# Editing a nanobody against an HMA domain-containing protein

Target, an HMA domain-containing protein from Dipteronia sinensis: MEQQMVIKVPMSGEKNRTKVLTIVAKTHGVTSVAIKGPDGDRVVVTGNRVDSAELTRSLRKKIGDATIVSMQSLNEST

Starting nanobody (VHH): QVQLQESGGGLVQAGGSLRLSCAASGRTSSIFLMGWFRQAPGTEREFVAAILVADGEPYYADSVKGRFTISIDKAKNTVYLQMNSLKPEDTAVYYCAALLELSEYIFRLYWGQGTQVTVSS

Predicted structure:
Amino acid sequence: MEQQMVIKVPMSGEKNRTKVLTIVAKTHGVTSVAIKGPDGDRVVVTGNRVDSAELTRSLRKKIGDATIVSMQSLNEST
Amino acid sequence: QVQLQESGGGLVQAGGSLRLSCAASGRTSSIFLMGWFRQAPGTEREFVAAILVADGEPYYADSVKGRFTISIDKAKNTVYLQMNSLKPEDTAVYYCAALLELSEYIFRLYWGQGTQVTVSS
């Protein structure tokens, strides 16, 4: 079952944006990434069994303050 | 959106070398990052190496630094993984992956079918 998390992380400048995308892409379980929020400081990570604590730790180590804003399972039925 | 075809896997003795290739076709102008993951039986798929398409900046897992080299031929949309000083613990199915920029804000990972690398002691 896929899960989705929103992480607020400072992505000032193209270098930090690229670093965030690279860190997320190499994280186990990730299937897609979106950049959102009024200042482009929210990264939406979709994946299966993604270790959110380890991802956040990696972002804090390489970029700066990273905070999980929300997490949810994607239970899709219409 | 993109098809990835791996090649170059096989059986090699410990200390030996292999070179993996991954050719991309389809929506290749949208590829942001290409790289390799691997999965040994009973384990989760783990990151090995990646390269940024725009400037060729490489990234490596600590376990392969100094032994593996990733490179890209942009004209052919093909990424290579040169694997030297191979160890039995490098035995795994190696998967090519590409992160595509579908729009300014949306990125998605695509995967190849995998190629087996077996390192005998």

The site comprised a target helix (Arg17 to Lys26), the loop carrying His28 and Val30, and a strand (Thr31 to Ile35). The nanobody's CDR3 paired with the strand backbone, CDR1 and CDR2 lay against the helix, and the framework met target Lys26 and His28. Numbering is sequential along each chain, not by an antibody scheme. All structures and binding outcomes were computed, and none was checked by experiment.

## 1. Leu109Ser

Against the starting design, Leu109Ser in CDR3 was predicted to bind far more weakly. Serine kept the backbone hydrogen bond to target Thr31 but packed on that residue instead of Val30, while binder Phe107 gained contact with target Val33. A small polar side chain probably could not replace leucine's nonpolar bulk.

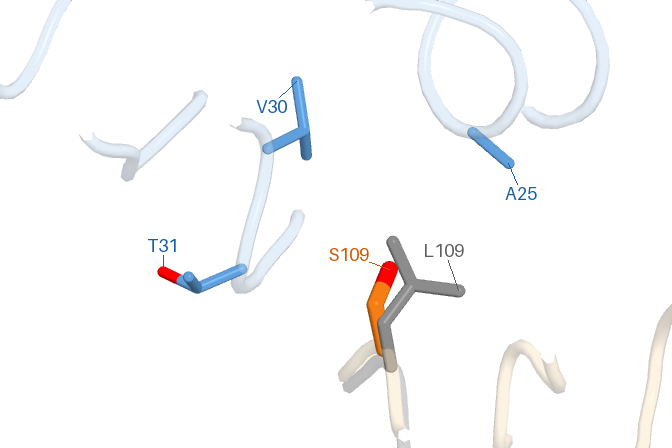
Leu109Ser near target Ala25, Val30 and Thr31, with the old side chain gray, the new one orange and target residues blue. In every panel, a dashed line is a polar contact in that particular model; the text counts only contacts that most of the models share.

## 2. Tyr105Leu and Leu109Val

The prediction for Tyr105Leu with Leu109Val was reduced binding. In CDR3, Leu105 retained tyrosine's packing and backbone bond with target Ile35. Val109, like serine, shifted its packing from target Val30 to Thr31. Its shorter reach may explain the loss, although neither edit was isolated.

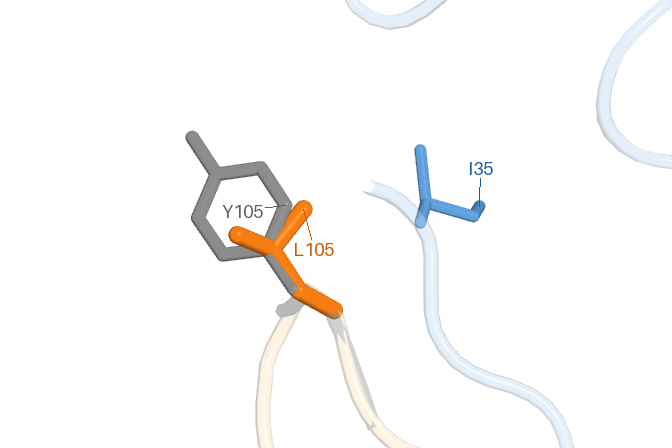
Tyr105Leu beside target Ile35.

## 3. Glu101Asp and Tyr105Arg

Glu101Asp with Tyr105Arg made no appreciable predicted difference. Shortening CDR3 residue 101 removed a marginal contact with target Arg17. Arg105 preserved the interactions with target Ile35 and added a hydrogen bond to the Gly37 backbone, without net benefit. The starting design was retained.

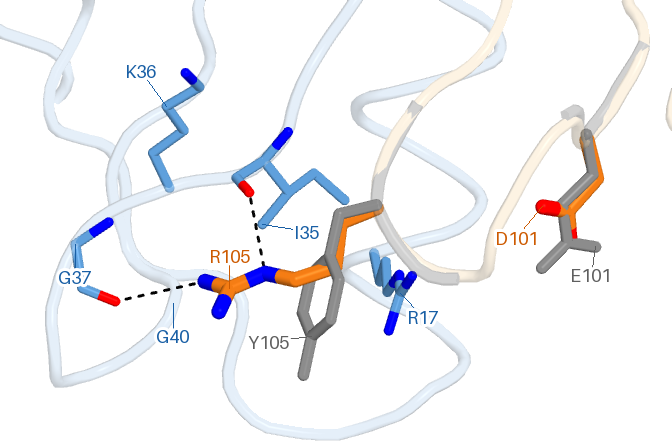
Tyr105Arg and Glu101Asp with target Arg17, Ile35, Lys36, Gly37 and Gly40.

## 4. Leu33Ile

In predicted binding, Leu33Ile was a large step backward. This CDR1 leucine had packed against Thr22 on the target helix, and the variant could not be placed reliably. Isoleucine is equally large but branches nearer the backbone, suggesting that shape mattered here.

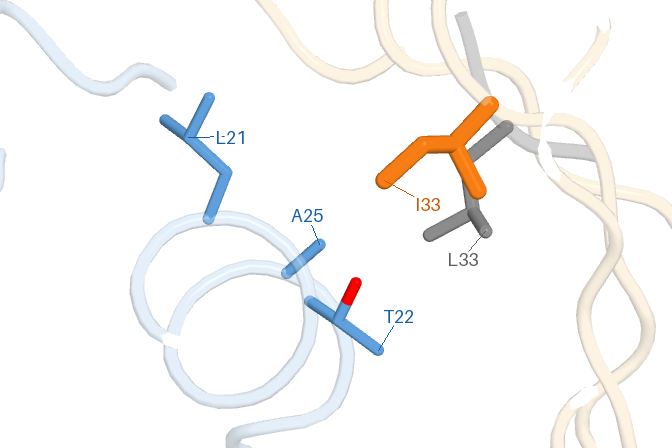
Leu33Ile near target Leu21, Thr22 and Ala25.

## 5. Arg108Gly and Leu109Ile

Under Arg108Gly and Leu109Ile, the modelled interface became much weaker. These CDR3 residues had rested on target Ser32 and Val30, respectively, and no dependable complex emerged after the edits. Glycine may have loosened the paired backbone, or isoleucine's branching may have fitted poorly.

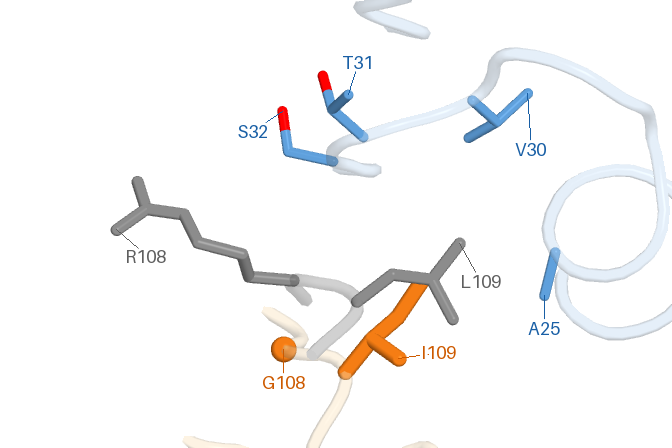
Leu109Ile and Arg108Gly with target Ala25, Val30, Thr31 and Ser32.

## 6. Phe107Met

Phe107Met appeared to hurt predicted binding severely. The CDR3 phenylalanine had linked both parts of the site, packing on target Leu21 in the helix while its backbone bonded to Val33 in the strand. With methionine the binding position became uncertain, suggesting that a flexible nonpolar chain could not replace a flat ring.

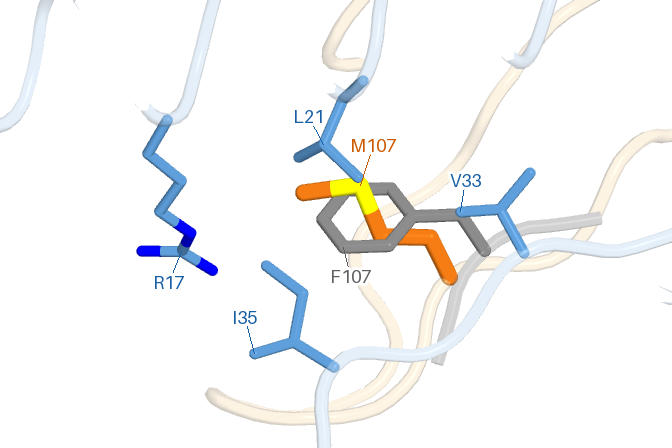
Phe107Met among target Arg17, Leu21, Val33 and Ile35.

## 7. Leu99Arg and Tyr105Lys

Compared with the best design so far, Leu99Arg with Tyr105Lys was computed to be far weaker, with no reliable placement. CDR3 Leu99 had packed on target Ala25, and Tyr105 on Ile35. Because an earlier variant tolerated a positive charge at 105, the charge introduced beside nonpolar Ala25 was the likelier cause.

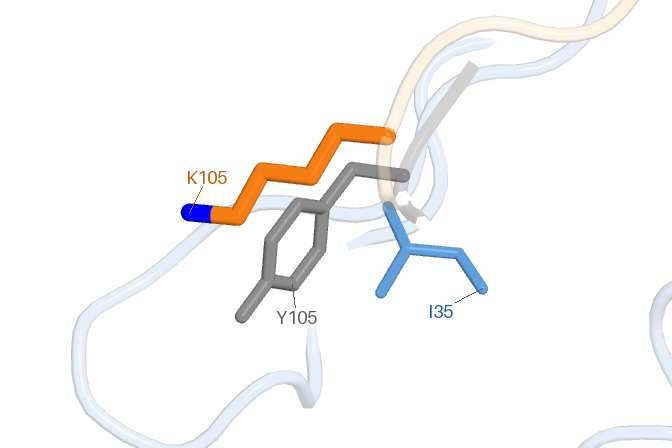
Tyr105Lys beside target Ile35, with the variant superimposed on the earlier design's pose.

## 8. Phe32Lys and Leu109Phe

For Phe32Lys with Leu109Phe, the prediction was sharply reduced binding. CDR1 Phe32 had covered target Thr18 and Leu21, and Leu109 had met Val30. The new complex was poorly defined. Lysine may have disrupted the nonpolar packing, or a ring at 109 may have crowded the target.

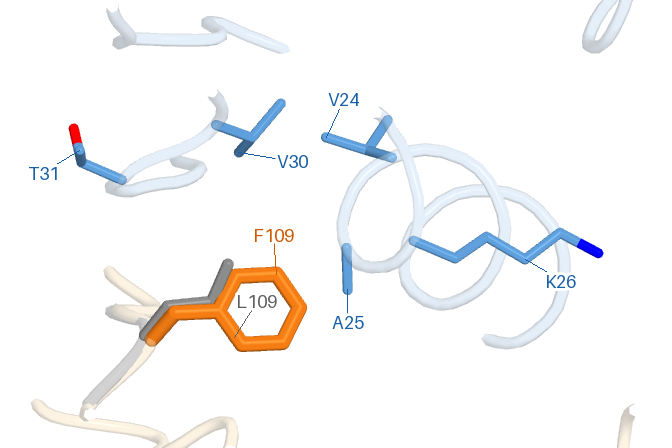
Leu109Phe near target Val24, Ala25, Lys26, Val30 and Thr31, with the variant overlaid on the earlier design's pose.

## 9. Tyr105Lys and Phe107Leu

Tyr105Lys with Phe107Leu was predicted to be much worse. The original residues had held target Ile35, Leu21 and Val33, whereas the variant found no convincing position. This was consistent with a need for a ring at 107, although the lysine could have contributed.

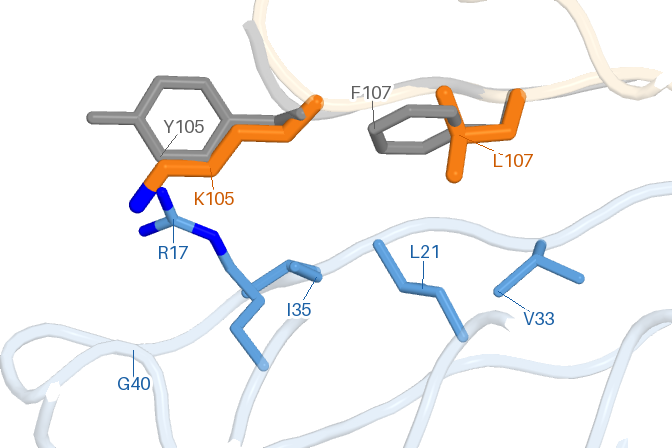
Phe107Leu and Tyr105Lys with target Arg17, Leu21, Val33, Ile35 and Gly40.

## 10. Tyr59Thr and Arg108Ala

In modelled binding, Tyr59Thr with Arg108Ala was a major setback. CDR2 residue 59 lost steady contact with target Thr22, as did the unedited binder Leu33. Ala108 only grazed target Thr31 and Ser32, where arginine had packed on Ser32. Both replacements were probably too short to maintain the packing.

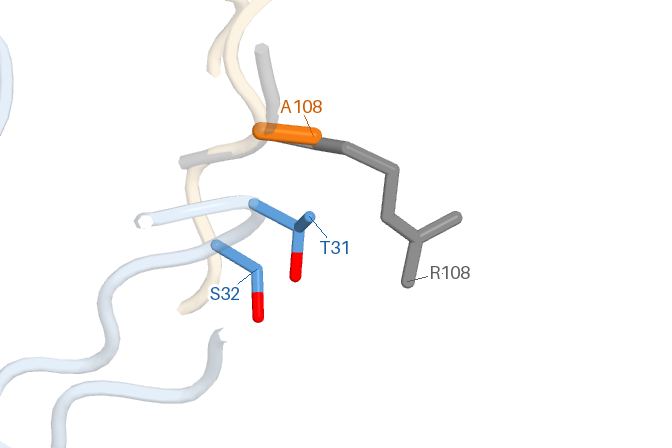
Arg108Ala beside target Thr31 and Ser32.

## 11. Tyr59His

Under Tyr59His, the predicted interface became stronger. Histidine packed on target Thr22 as tyrosine had, so the contacts did not explain the gain. A compact polar ring may suit this threonine while retaining enough reach. The variant became the best design so far.

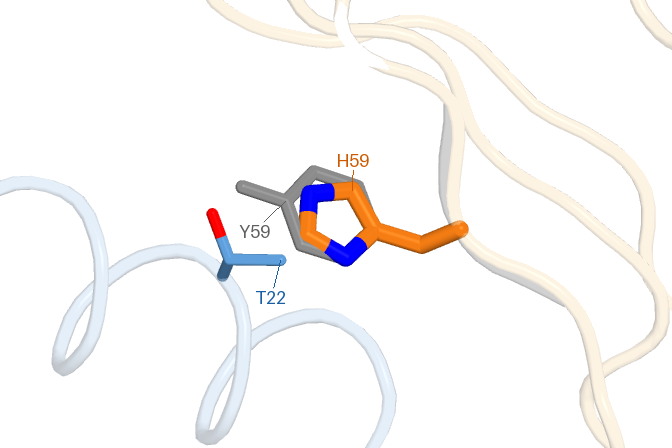
Tyr59His beside target Thr22.

## 12. Phe32Trp and Leu52Met

Phe32Trp with Leu52Met seemed to damage predicted binding badly, leaving no trustworthy complex. Phe32 and CDR2 Leu52 had both packed on target Thr18, with Phe32 also reaching Leu21. The replacements remained hydrophobic, so tryptophan's bulk or methionine's different shape may have spoiled a close fit.

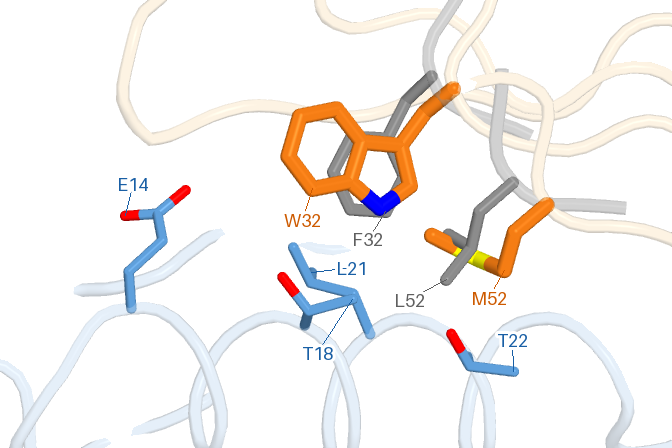
Phe32Trp and Leu52Met with target Glu14, Thr18, Leu21 and Thr22.

## 13. Leu99Val and Phe107Val

Relative to the best design so far, Leu99Val with Phe107Val was predicted to be far weaker and could not be positioned with confidence. Leu99 had only brushed target Leu21 and Ala25, whereas Phe107 had packed on Leu21. Removal of the ring was therefore the more plausible cause.

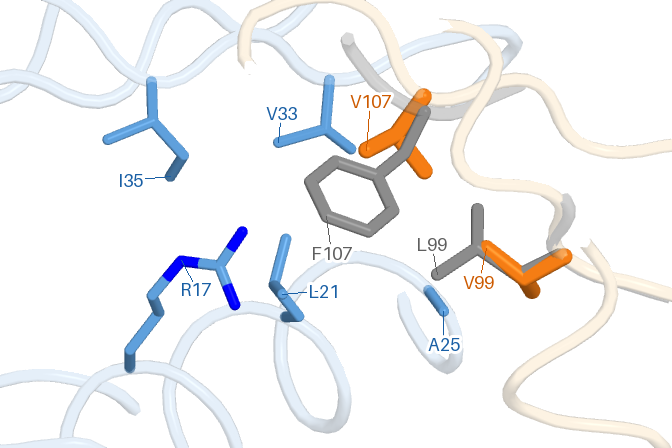
Phe107Val and Leu99Val near target Arg17, Leu21, Ala25, Val33 and Ile35, with the variant placed on the earlier design's pose.

## 14. Phe32Ile and Arg108Glu

The computed result for Phe32Ile with Arg108Glu was greatly reduced binding. Ile32 lost target Thr18 and scarcely reached Leu21, while the charge reversal at 108 ended steady contact with Ser32. New packing of binder Phe107 on target Ile35, and of binder Leu109 on target Ala25, did not compensate.

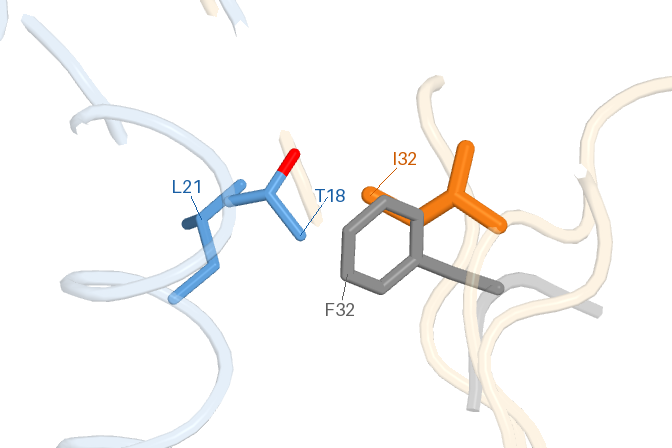
Phe32Ile beside target Thr18 and Leu21.

## 15. Phe107Gly

Phe107Gly was predicted to be far worse, and its placement was unresolved. Glycine removed the side chain that had covered target Leu21 and probably loosened the backbone paired with Val33. This single edit again pointed to the importance of the ring.

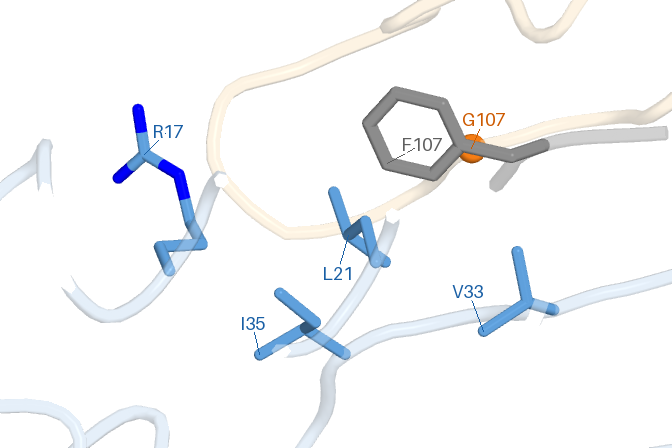
Phe107Gly among target Arg17, Leu21, Val33 and Ile35.

## 16. Tyr105Ala and Phe107Tyr

In predicted binding, Tyr105Ala with Phe107Tyr improved on the best design so far. Ala105 kept the packing and backbone bond with target Ile35, so a large side chain appeared unnecessary. Tyr107 preserved the aromatic packing on target Leu21 and the bond to Val33. Binder Glu104 lost its backbone hydrogen bond with target Arg17. The contacts did not account for the gain, and both edits were carried forward.

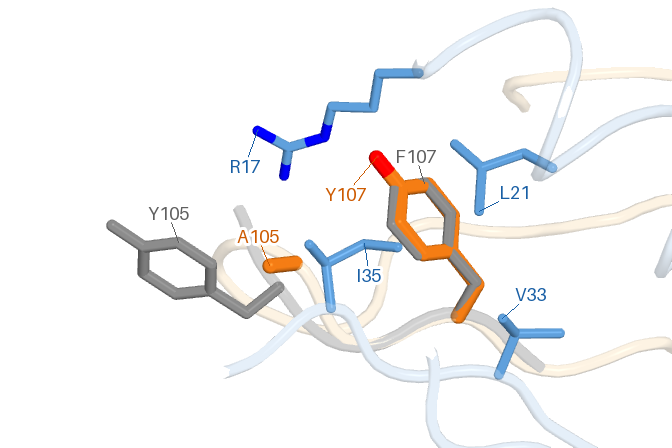
Phe107Tyr and Tyr105Ala with target Arg17, Leu21, Val33 and Ile35.

## 17. Leu33Asn and Ile106Phe

Under Leu33Asn and Ile106Phe, the computed interface became much weaker. Polar Asn33 made only slight contact with target Thr22, and binder Leu109 lost target Val30. In CDR3, Phe106 packed on target Ser32 and Ala34, where isoleucine had merely skimmed Val33 and Ala34. The losses apparently outweighed this added packing.

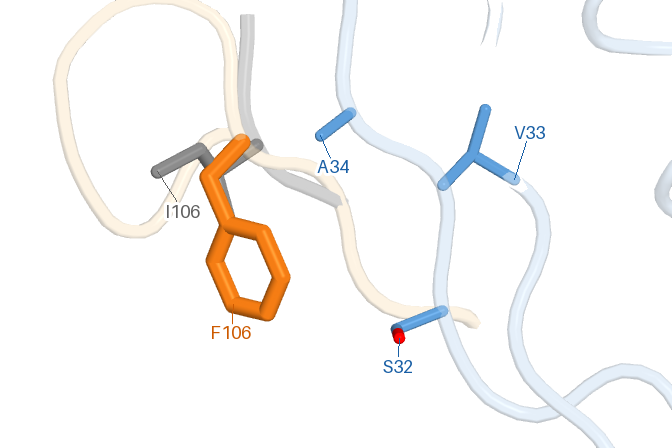
Ile106Phe beside target Ser32, Val33 and Ala34.

## 18. Arg108Asp and Leu109Asp

Arg108Asp with Leu109Asp appeared to hurt predicted binding greatly, giving no credible pose. Arg108 had lightly touched target Thr31 and Ser32, while Leu109 had packed on Val30 and bonded to the Thr31 backbone. Adjacent negative charges were probably costly to bury against this uncharged stretch.

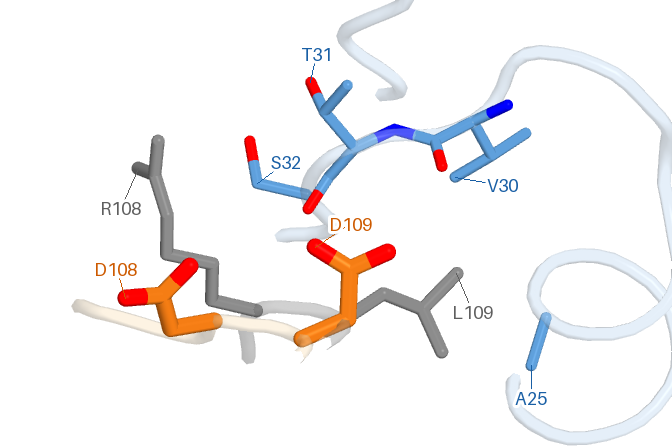
Leu109Asp and Arg108Asp near target Ala25, Val30, Thr31 and Ser32, with the variant superimposed on the earlier design's pose.

## 19. Ile106Phe and Leu109Met

Against the best design so far, Ile106Phe with Leu109Met was predicted to bind more strongly, and both edits were kept. Phe106 replaced marginal contacts with packing on target Ser32. Met109 retained the backbone bond to target Thr31 and packed on Ala25 and Thr31 instead of Val30, perhaps helped by its long, unbranched chain. Neither edit could be credited alone, but the result pointed to Leu33Asn as the likely liability in variant 17.

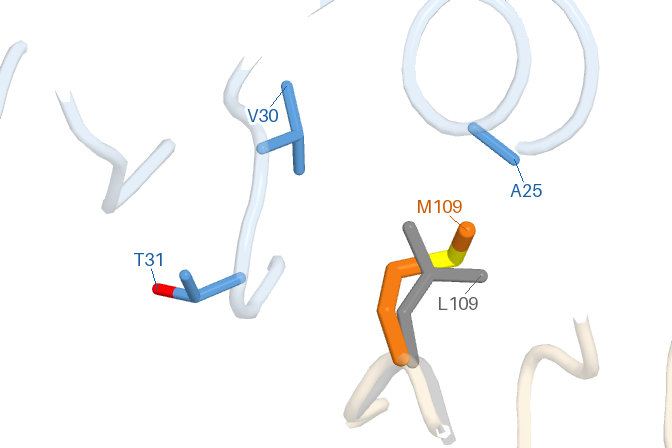
Leu109Met near target Ala25, Val30 and Thr31.

## Final design and interface preferences

Variant 19 was the best overall, carrying Tyr59His, Tyr105Ala, Ile106Phe, Phe107Tyr and Leu109Met. Its interface was modelled with confidence, and its predicted binding was far better than that of the starting design.

Final nanobody: QVQLQESGGGLVQAGGSLRLSCAASGRTSSIFLMGWFRQAPGTEREFVAAILVADGEPHYADSVKGRFTISIDKAKNTVYLQMNSLKPEDTAVYYCAALLELSEAFYRMYWGQGTQVTVSS

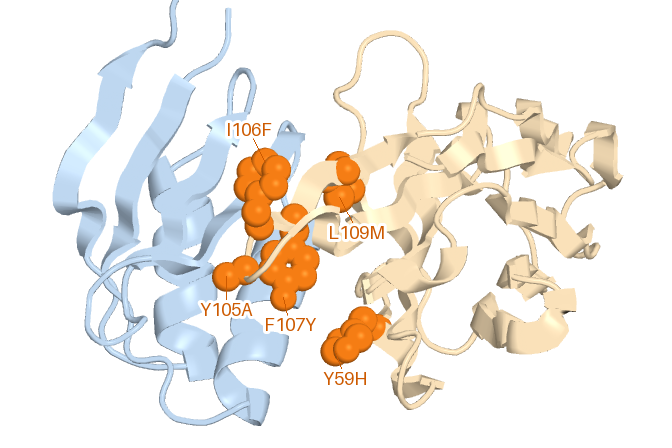
The whole final complex, with the target pale blue, the binder pale orange and side chains that differ from the start as orange spheres.

Along the target strand, the predictions favored backbone pairing of binder residues 105, 107 and 109 with target Ile35, Val33 and Thr31. Position 107 appeared to need an aromatic ring against target Leu21, and 109 a long nonpolar side chain such as leucine or methionine. Alanine sufficed at 105, and phenylalanine was accommodated at 106 over target Ser32.

On the helix, the predictions favored binder Phe32 and Leu52 against target Thr18, and binder Leu33 and a ring at 59, preferably histidine, against target Thr22. The framework contacts, Phe37 and Phe47 with target Lys26 and Glu44 and Arg45 with target His28, persisted but were never varied.

The clearest changes to avoid were loss of the ring at 107, serine at 109 and isoleucine at 33. Replacements of binder Phe32, Leu52, Leu99 and Arg108 also accompanied large predicted losses, but only in combination with other edits, so the case for preserving each was less certain.